# Fitting a minibinder to a putative pre-16S rRNA nuclease

The target, a putative pre-16S rRNA nuclease from Pseudomonadota: MATENNEPALRRGKHAGMVLGFDFGSKRIGVATGQAVSATASSLTVLQNQKSSLWTAIEKILDEWQPETLIVGLPLDLDGQETPVSLAARKFAGRLHGRFGLPVEFQDERFTSMDASRQFAELRSQGGVRRKDGALLDAAAARNITQAWLEARSQQS

The starting binder, 92 residues long: QTKNVNFTPLPGGEVLVKATYDGVTLLEVRVDADLEKGVAQLRKMLKIWKKDDDDDDDDDDDDDEDDKWLDKLFDKAVEKAEKELEKVKKKQ

Structure prediction before any mutation:
């Protein structure tokens, strides 16, 4: 029996081109899926950032979507320097890698600030922004992070 | 293992400090090449990193052990960067 399996992904069951993006926050974490083939990202869910439930919830998402790569947004300041939240996001990324063994890449959230302005305009054209849409905004932020990452990759190839 | 701390001189008297563990970048910051200013900037980042960890509740202690290796790696990155900044200062 000759198994040339030296691919770590075979044991975890990875879907080609699948990625998950995370919008890290101290209270909530937005999650989005992405497909590198189509360069398309979609909002998935918002998780509570509570140690008692967070990692179990992430594990279930990883089991379902089996991504090749995880993406974490970096909320750097205008000069591109670390902020308290960006350092916490890097710590979160280190925990993702340590717990699940998957590659983790970062997406600079400054490149998605123009998208925030477009999102606001789109919400206005759809009848305004409702004050109970916070969870939708968190998942949309994760989608925007993932989409920006996918678009940057497609332009490089 | 794959612990790397890289220092890249930049125009205008700054140094880019990048600390990576196993492909994950734990720190990427521009600091002044002047020793006192650069070290102060790095130690500020270290305090922020450790303060975030110190805000934990009394939840699972075993999960907190998973993060202590990250803290040690960050400490090492700061110490190594401090030594490299001293070398840059001597070349000025």
């Amino acid at each position: 029996m000759a198994t040339e399996n030296n691919e770590p992904a075979l044991r975890r069951g990875k879907h080609a081109g699948m990625v998950l993006g995370f919008d890290f926050g101290s209270k909530r974490i937005g999650v989005a899926t992405g497909q590198a083939v189509s360069a398309t990202a979609s909002s998935l869910t918002v998780l509570q950032n509570q140690k008692s439930s967070l990692w179990t919830a992430i594990e279930k998402i990883l089991d379902e979507w089996q991504p090749e790569t995880l993406i974490v947004g970096l909320p750097l300041d205008l000069d591109g320097q670390e902020t308290p939240v960006s350092l916490a996001a890097r710590k979160f990324a280190g925990r993702l890698h340590g717990r699940f063994g998957l590659p983790v890449e970062f997406q600079d959230e400054r490149f998605t600030s123009m998208d925030a302005s477009r999102q606001f305009a789109e919400l206005r054209s759809q009848g305004g922004v409702r004050r109970k849409d916070g969870a939708l905004l968190d998942a949309a932020a994760a989608r925007n992070i993932t989409q920006a990452w996918l678009e940057a990759r497609s332009q490089q190839s | 293992q794959t612990k790397n701390v890289n220092f890249t001189p930049l125009p205008g008297g700054e140094v880019l400090v990048k600390a990576t563990y196993d492909g994950v970048t734990l720190l990427e910051v521009r600091v002044d090449a002047d020793l006192e200013k650069g070290v102060a900037q790095l130690r500020k980042m270290l305090k922020i990193w450790k303060k975030d960890d110190d805000d934990d509740d009394d939840d699972d202690d075993d999960d907190d052990e998973d993060d202590k290796w990250l803290d040690k790696l960050f400490d090492k990155a700061v110490e190594k960067a401090e030594k490299e900044l001293e070398k840059v200062k001597k070349k000025q």

The site comprises a target loop around D79 to E82, a helix running from P84 to R99, and nearby F106. Binder strand 3 makes backbone hydrogen bonds to the loop and helix, while binder helices 1 and 2 add nonpolar contacts and salt bridges.

All structures and outcomes here come from prediction, with no binding measured. Each step mutates the incumbent, the best binder so far.

## Strand 3 and helix 2

Problem: L26 in strand 3 grazes target R90, and D66 in helix 2 forms a salt bridge with target R99. Is L26E with D66F harmful or helpful?

Solution: Very harmful, the prediction suggests. The variant has no reliable placement on the target. Losing the charge pair may contribute, but the two mutations cannot be separated.

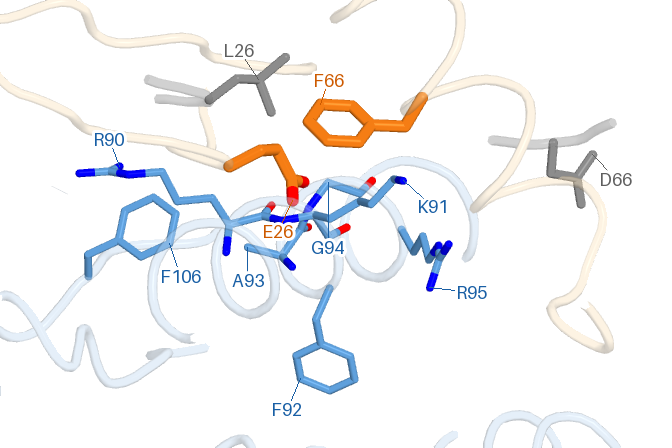
L26E and D66F overlaid on the earlier pose near target R90, G94 and R95, with old side chains gray, new ones orange and target residues blue. These views use one predicted model apiece and draw its polar contacts as dashes; the text goes by what most predictions agree on, which may be fewer bonds.

Problem: E28 in strand 3 makes a backbone hydrogen bond to target E82. In helix 2, L70 rests on target G94 and D71 pairs with target K91. Are E28I, L70F and D71E together an upgrade?

Solution: No, they are a large predicted downgrade. No clear bound arrangement emerges, so contacts cannot show which mutation is responsible.

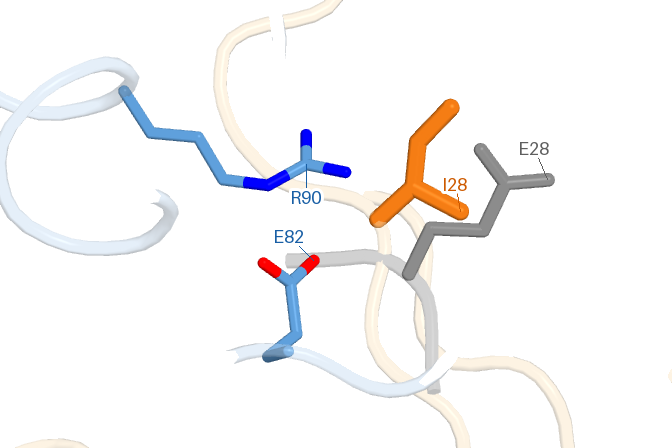
E28I beside target E82 and R90.

Problem: Would you expect E28L and D66T, at the positions contacting target E82 and R99, to loosen the binder's hold?

Solution: Yes, the modelled hold loosens greatly, and the binder's position becomes uncertain. Both mutations remove a negative charge, which may matter against a site rich in arginine and lysine.

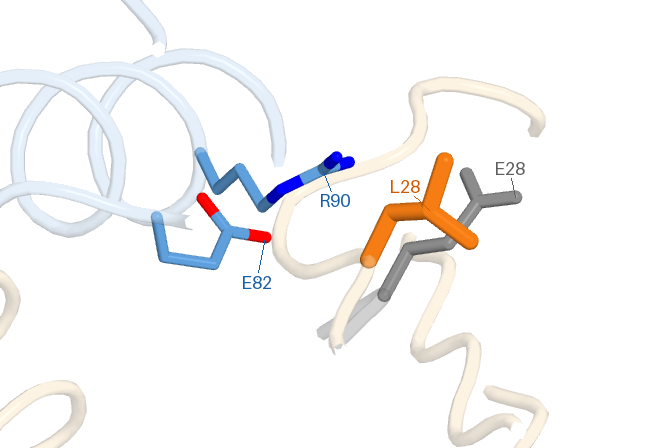
E28L overlaid on the earlier pose, with target E82 and R90.

Problem: E28 bonds to target E82 through the backbone, while D63 in helix 2 only brushes target R99. Is E28P with D63E expected to increase affinity?

Solution: No; a decrease is expected, with no dependable pose. Proline lacks an amide hydrogen and suits strands poorly, making it the likelier cause. The starting design remains the incumbent.

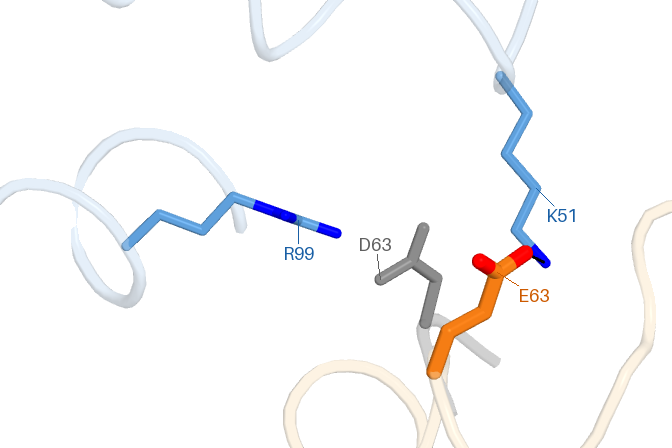
D63E with target K51 and R99.

## The strands and the acidic stretch

Problem: Y21 in strand 2 has no lasting contact with the target. True or false: Y21W would favor binding.

Solution: True, as computed. W21 lies against target G94, H97 and G98. Glycines leave the helix surface open, and the larger ring probably reaches a patch that tyrosine misses. Y21W is carried forward.

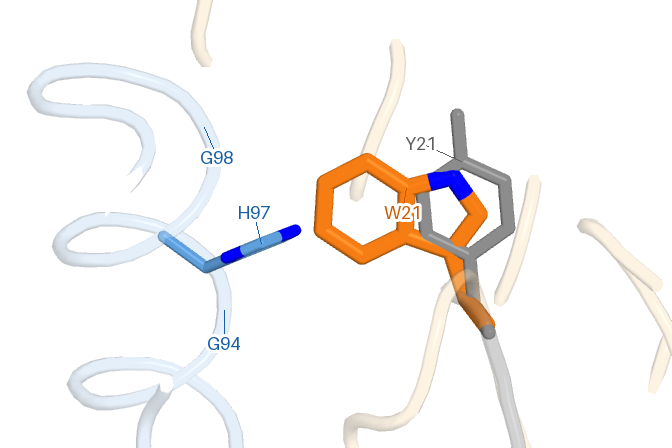
Y21W with target G94, H97 and G98.

Problem: In this incumbent, E28 bonds to target E82 and also forms a salt bridge with target R90. Loop residue D60 makes no steady contact, and D67 in helix 2 lies against target R95, pairing with its charge. If built, would an E28G, D60E, D67A variant bind better?

Solution: Probably not; it is predicted to fall short. G28 makes a backbone bond to target R90, while E60 and A67 hold nothing. Binder L26 and R30 gain contacts with target G94 and G80, but binder D22 and V24 lose theirs with target H97 and A93, respectively. These losses and the two missing salt bridges plausibly outweigh the gains.

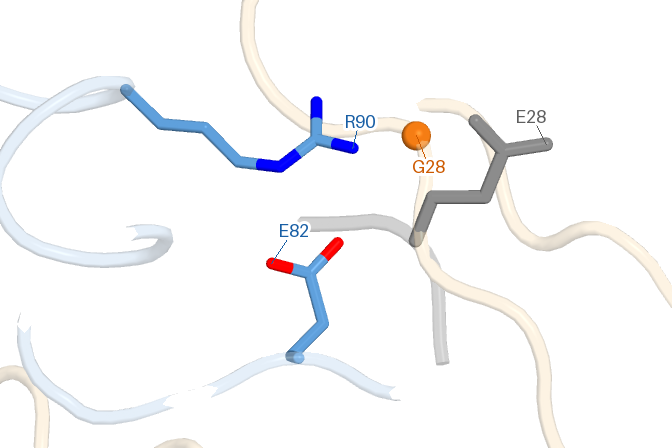
E28G near target E82 and R90.

Problem: L26 skims target R90, and E28 engages target E82 and R90. D62 in helix 2 has no regular partner. Is combining L26V, E28Y and D62E harmful or helpful?

Solution: Apparently very harmful to predicted binding. The complex cannot be placed with confidence. Every variant replacing E28 so far fares poorly, which points toward that position without isolating it.

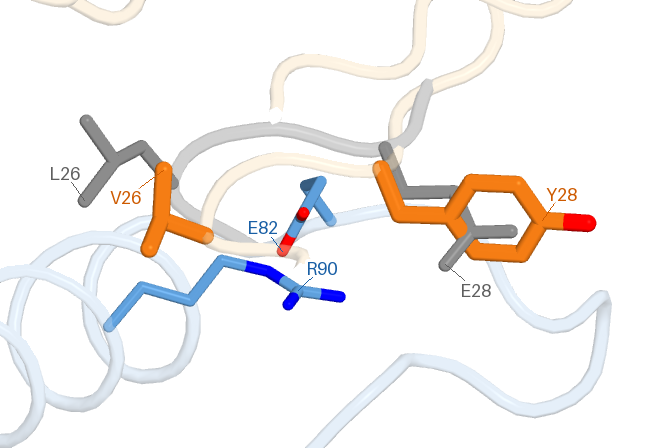
E28Y and L26V overlaid on the earlier pose, with target E82 and R90.

Problem: Neither D63 nor D66 in helix 2 steadily contacts the target in this incumbent. Is D63L with D66F an upgrade?

Solution: No, it is a computed downgrade. L63 meets target R95, and F66 covers target G94 and R95. However, binder L70 leaves target G94, and binder D71 loses its salt bridge to target K91. The new contacts seem to displace more useful ones.

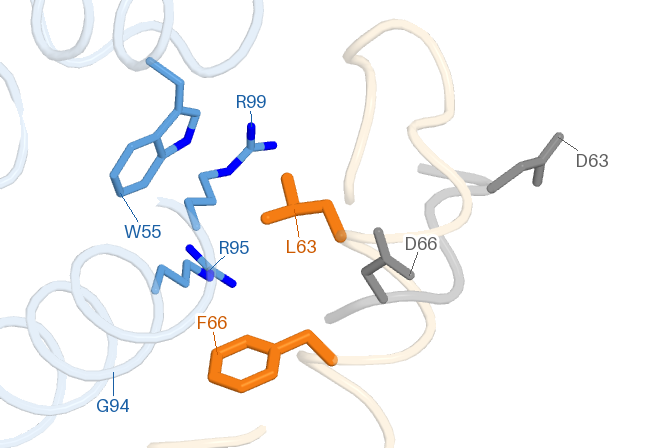
D63L and D66F near target G94, R95 and R99, with the old binder overlaid on the new pose.

## The helices and their neighbours

Problem: D52 in helix 1 makes only glancing contact with target K91, and loop residue D57 has no stable contact. Would you expect D52I with D57E to loosen the hold?

Solution: No, the predicted hold tightens. I52 nestles against target L87, A88 and K91, while E57 stays uninvolved. Isoleucine probably suits this patch, including lysine's hydrocarbon stem, better than aspartate does, though it is not tested alone. Both mutations join the incumbent.

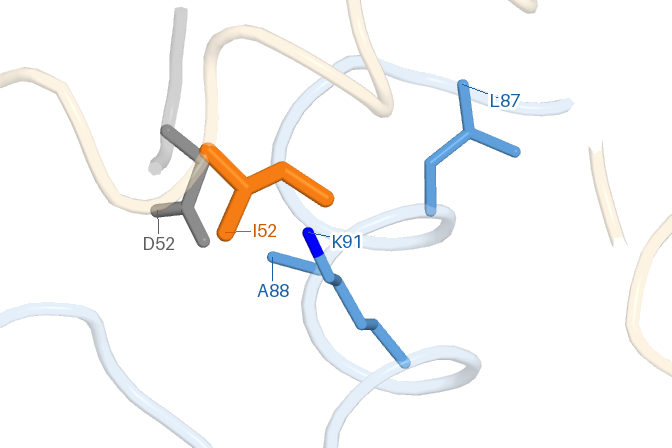
D52I with target L87, A88 and K91.

Problem: R30 in strand 3 hydrogen-bonds to the backbone of target D79 and holds target Q81 through packing and a backbone bond. L70 now rests on target K91 and G94. Is R30Q with L70Q expected to increase affinity?

Solution: No; a large decrease is expected. Q30 scarcely reaches target Q81. Q70 lies against target G94 and R95 and bonds to the glycine's backbone, which apparently cannot offset losing the grip on the loop and the nonpolar leucine.

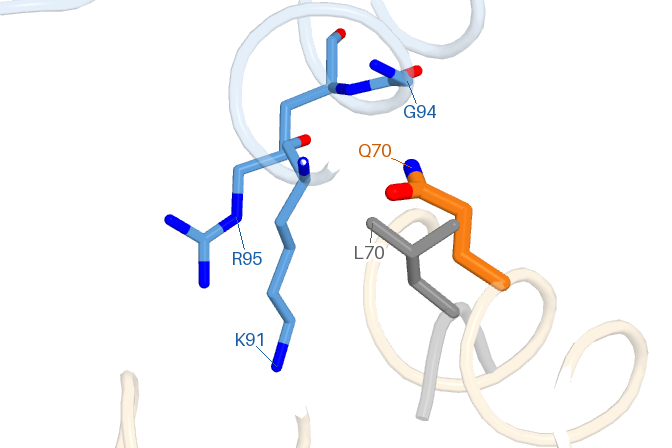
L70Q with target K91, G94 and R95.

Problem: Loop residue D56 has no consistent target contact. True or false: D56E would favor binding.

Solution: False; predicted binding is about the same. E56 just grazes target K51, and keeping the charge at the fringe of the site probably changes little. The incumbent keeps D56.

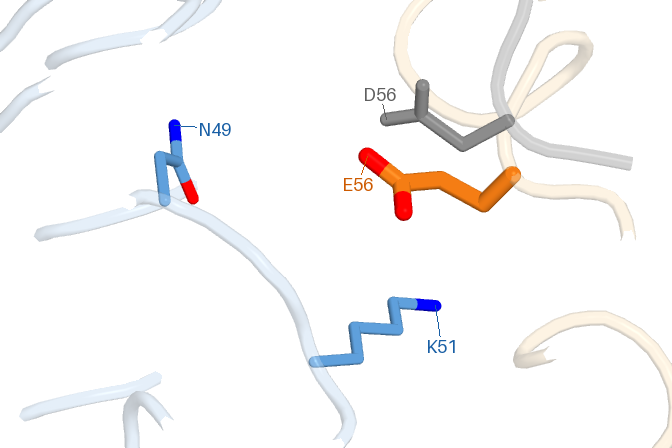
D56E near target N49 and K51.

Problem: E28 still makes its backbone bond to target E82. Assuming E28P alone were built, would it beat the incumbent?

Solution: Probably not; it falls far short in the prediction, with no trustworthy pose. Here the mutation is isolated. Proline likely disturbs the strand's backbone bonding, although the other replacements suggest that glutamate itself also matters.

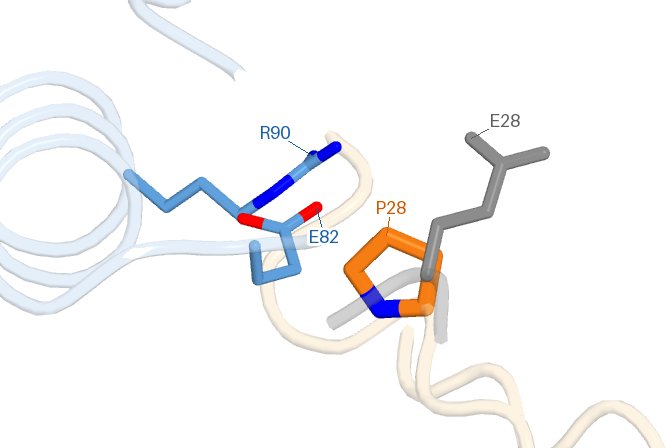
E28P beside target E82 and R90.

Problem: In helix 1, I48 sits against target P84 and L87. W49 lies along target R90 and K91, with a backbone bond to the latter. Is I48P with W49F harmful or helpful?

Solution: Very harmful, as modelled. P48 loses contact, and F49 meets target L87 and A88 instead. Binder I52 parts from target A88 and K91, and binder D53 loses a salt bridge to target R95. Proline may distort the helix while the smaller ring alters its fit.

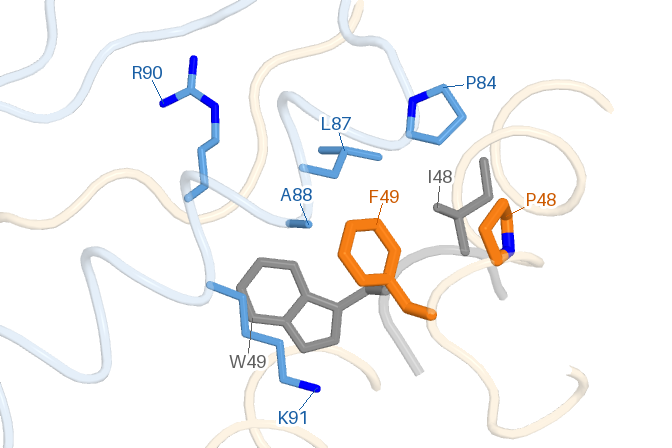
W49F and I48P with target P84, L87, A88, R90 and K91.

## Helix 2, the acidic loop and strand 3

Problem: L70 contacts target K91 and G94, and D71 pairs with that same lysine. Is L70F with D71E an upgrade?

Solution: No, it is a steep predicted downgrade. Neither new residue keeps a steady contact. Both retain their chemical character but grow, suggesting that size matters here.

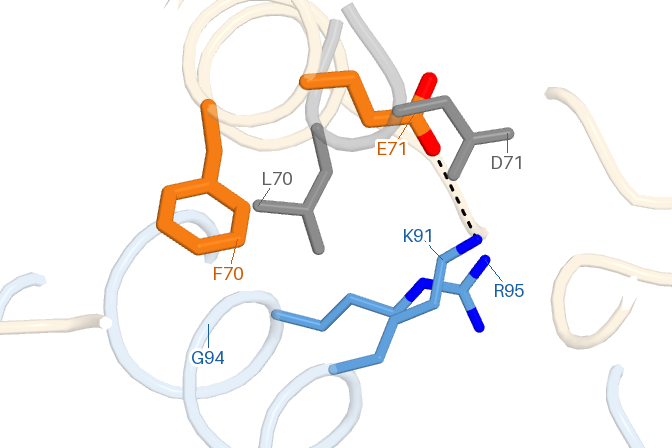
L70F and D71E with target K91, G94 and R95.

Problem: L27 in strand 3 lightly touches target E82, L87 and R90. R30 holds target D79 and Q81, and loop residue D59 leans on target K51. Would you expect L27N, R30Q and D59E to loosen the hold?

Solution: Yes, the computed hold loosens sharply, leaving no credible pose. R30Q now appears in two large losses, though a polar residue at position 27 could also unsettle the strand.

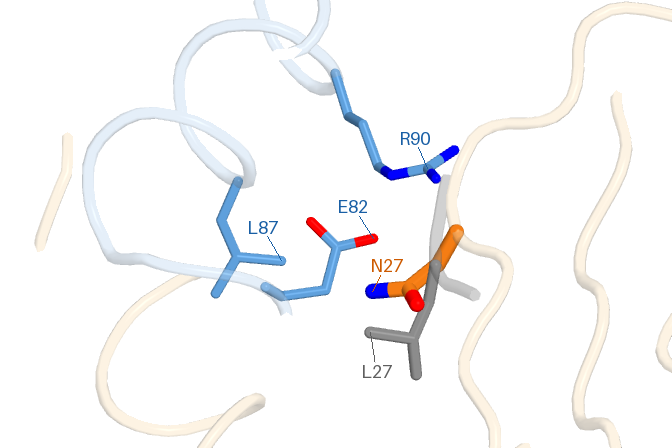
L27N near target E82, L87 and R90.

Problem: With L70 seated on target K91 and G94, is L70Y alone expected to increase affinity?

Solution: No; a decrease is expected. Y70 keeps both partners and adds packing and a hydrogen bond to target R95, so the contacts do not explain the loss. Taken with the phenylalanine and glutamine variants, this suggests that leucine's shape and nonpolar character fit best.

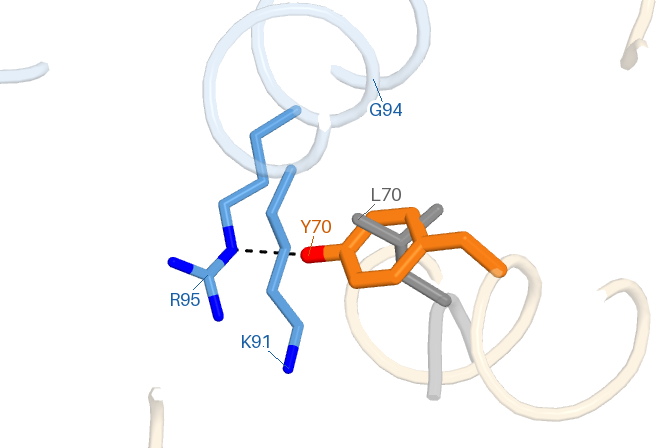
L70Y with target K91, G94 and R95.

Problem: K3 in strand 1 and D61 in the loop lack steady target contacts, while D63 now forms a salt bridge with target K51. True or false: K3L, D61G and D63L together would favor binding.

Solution: True, according to the prediction, and all three are kept. None of the new residues steadily touches the target, and the salt bridge disappears, so contacts offer no explanation. Less crowding of negative charge within the binder is one possibility.

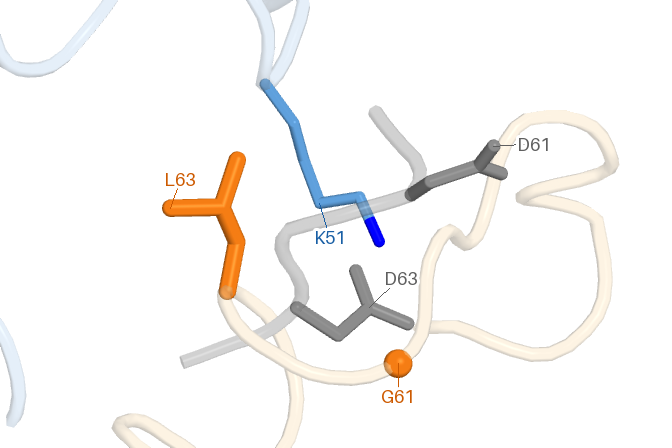
D63L and D61G with target K51.

## The whole interface

The best design carries K3L, Y21W, D52I, D57E, D61G and D63L, and is predicted to bind far better than the start, with a confidently modelled interface.

Its sequence: QTLNVNFTPLPGGEVLVKATWDGVTLLEVRVDADLEKGVAQLRKMLKIWKKIDDDDEDDDGDLDEDDKWLDKLFDKAVEKAEKELEKVKKKQ

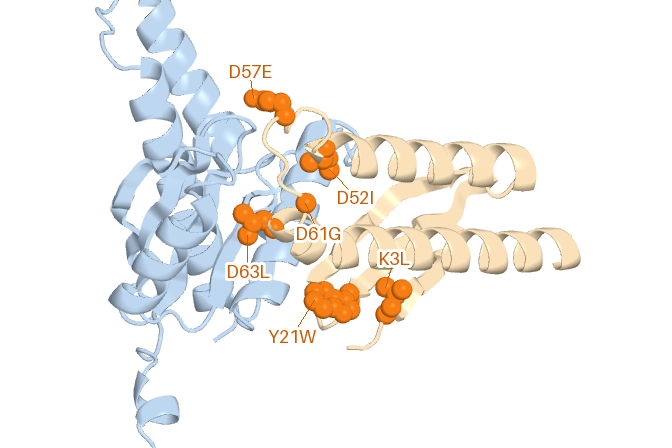
The final complex, with the target pale blue, the binder pale orange and side chains that differ from the start as orange spheres.

The predictions favor nonpolar cover along the target helix. Binder M45, I48 and I52 gather around target L87, and binder W49 lies along target R90 and K91. Leucine at 70 covers target G94, tryptophan at 21 and valine at 24 meet target H97, and binder W69 rests on target G98.

They also favor polar anchors around that cover: aspartates at binder positions 53, 67 and 71 facing target K91, R95 and R99, and binder D22 bonding to target H97. Strand 3 does best with T25, E28 and R30 retained and their backbone bonds intact.

The predictions argue against replacing binder E28, putting proline in a contacting strand or helix, and using aromatic or polar residues at position 70. They also discourage adding contacts at the cost of established ones.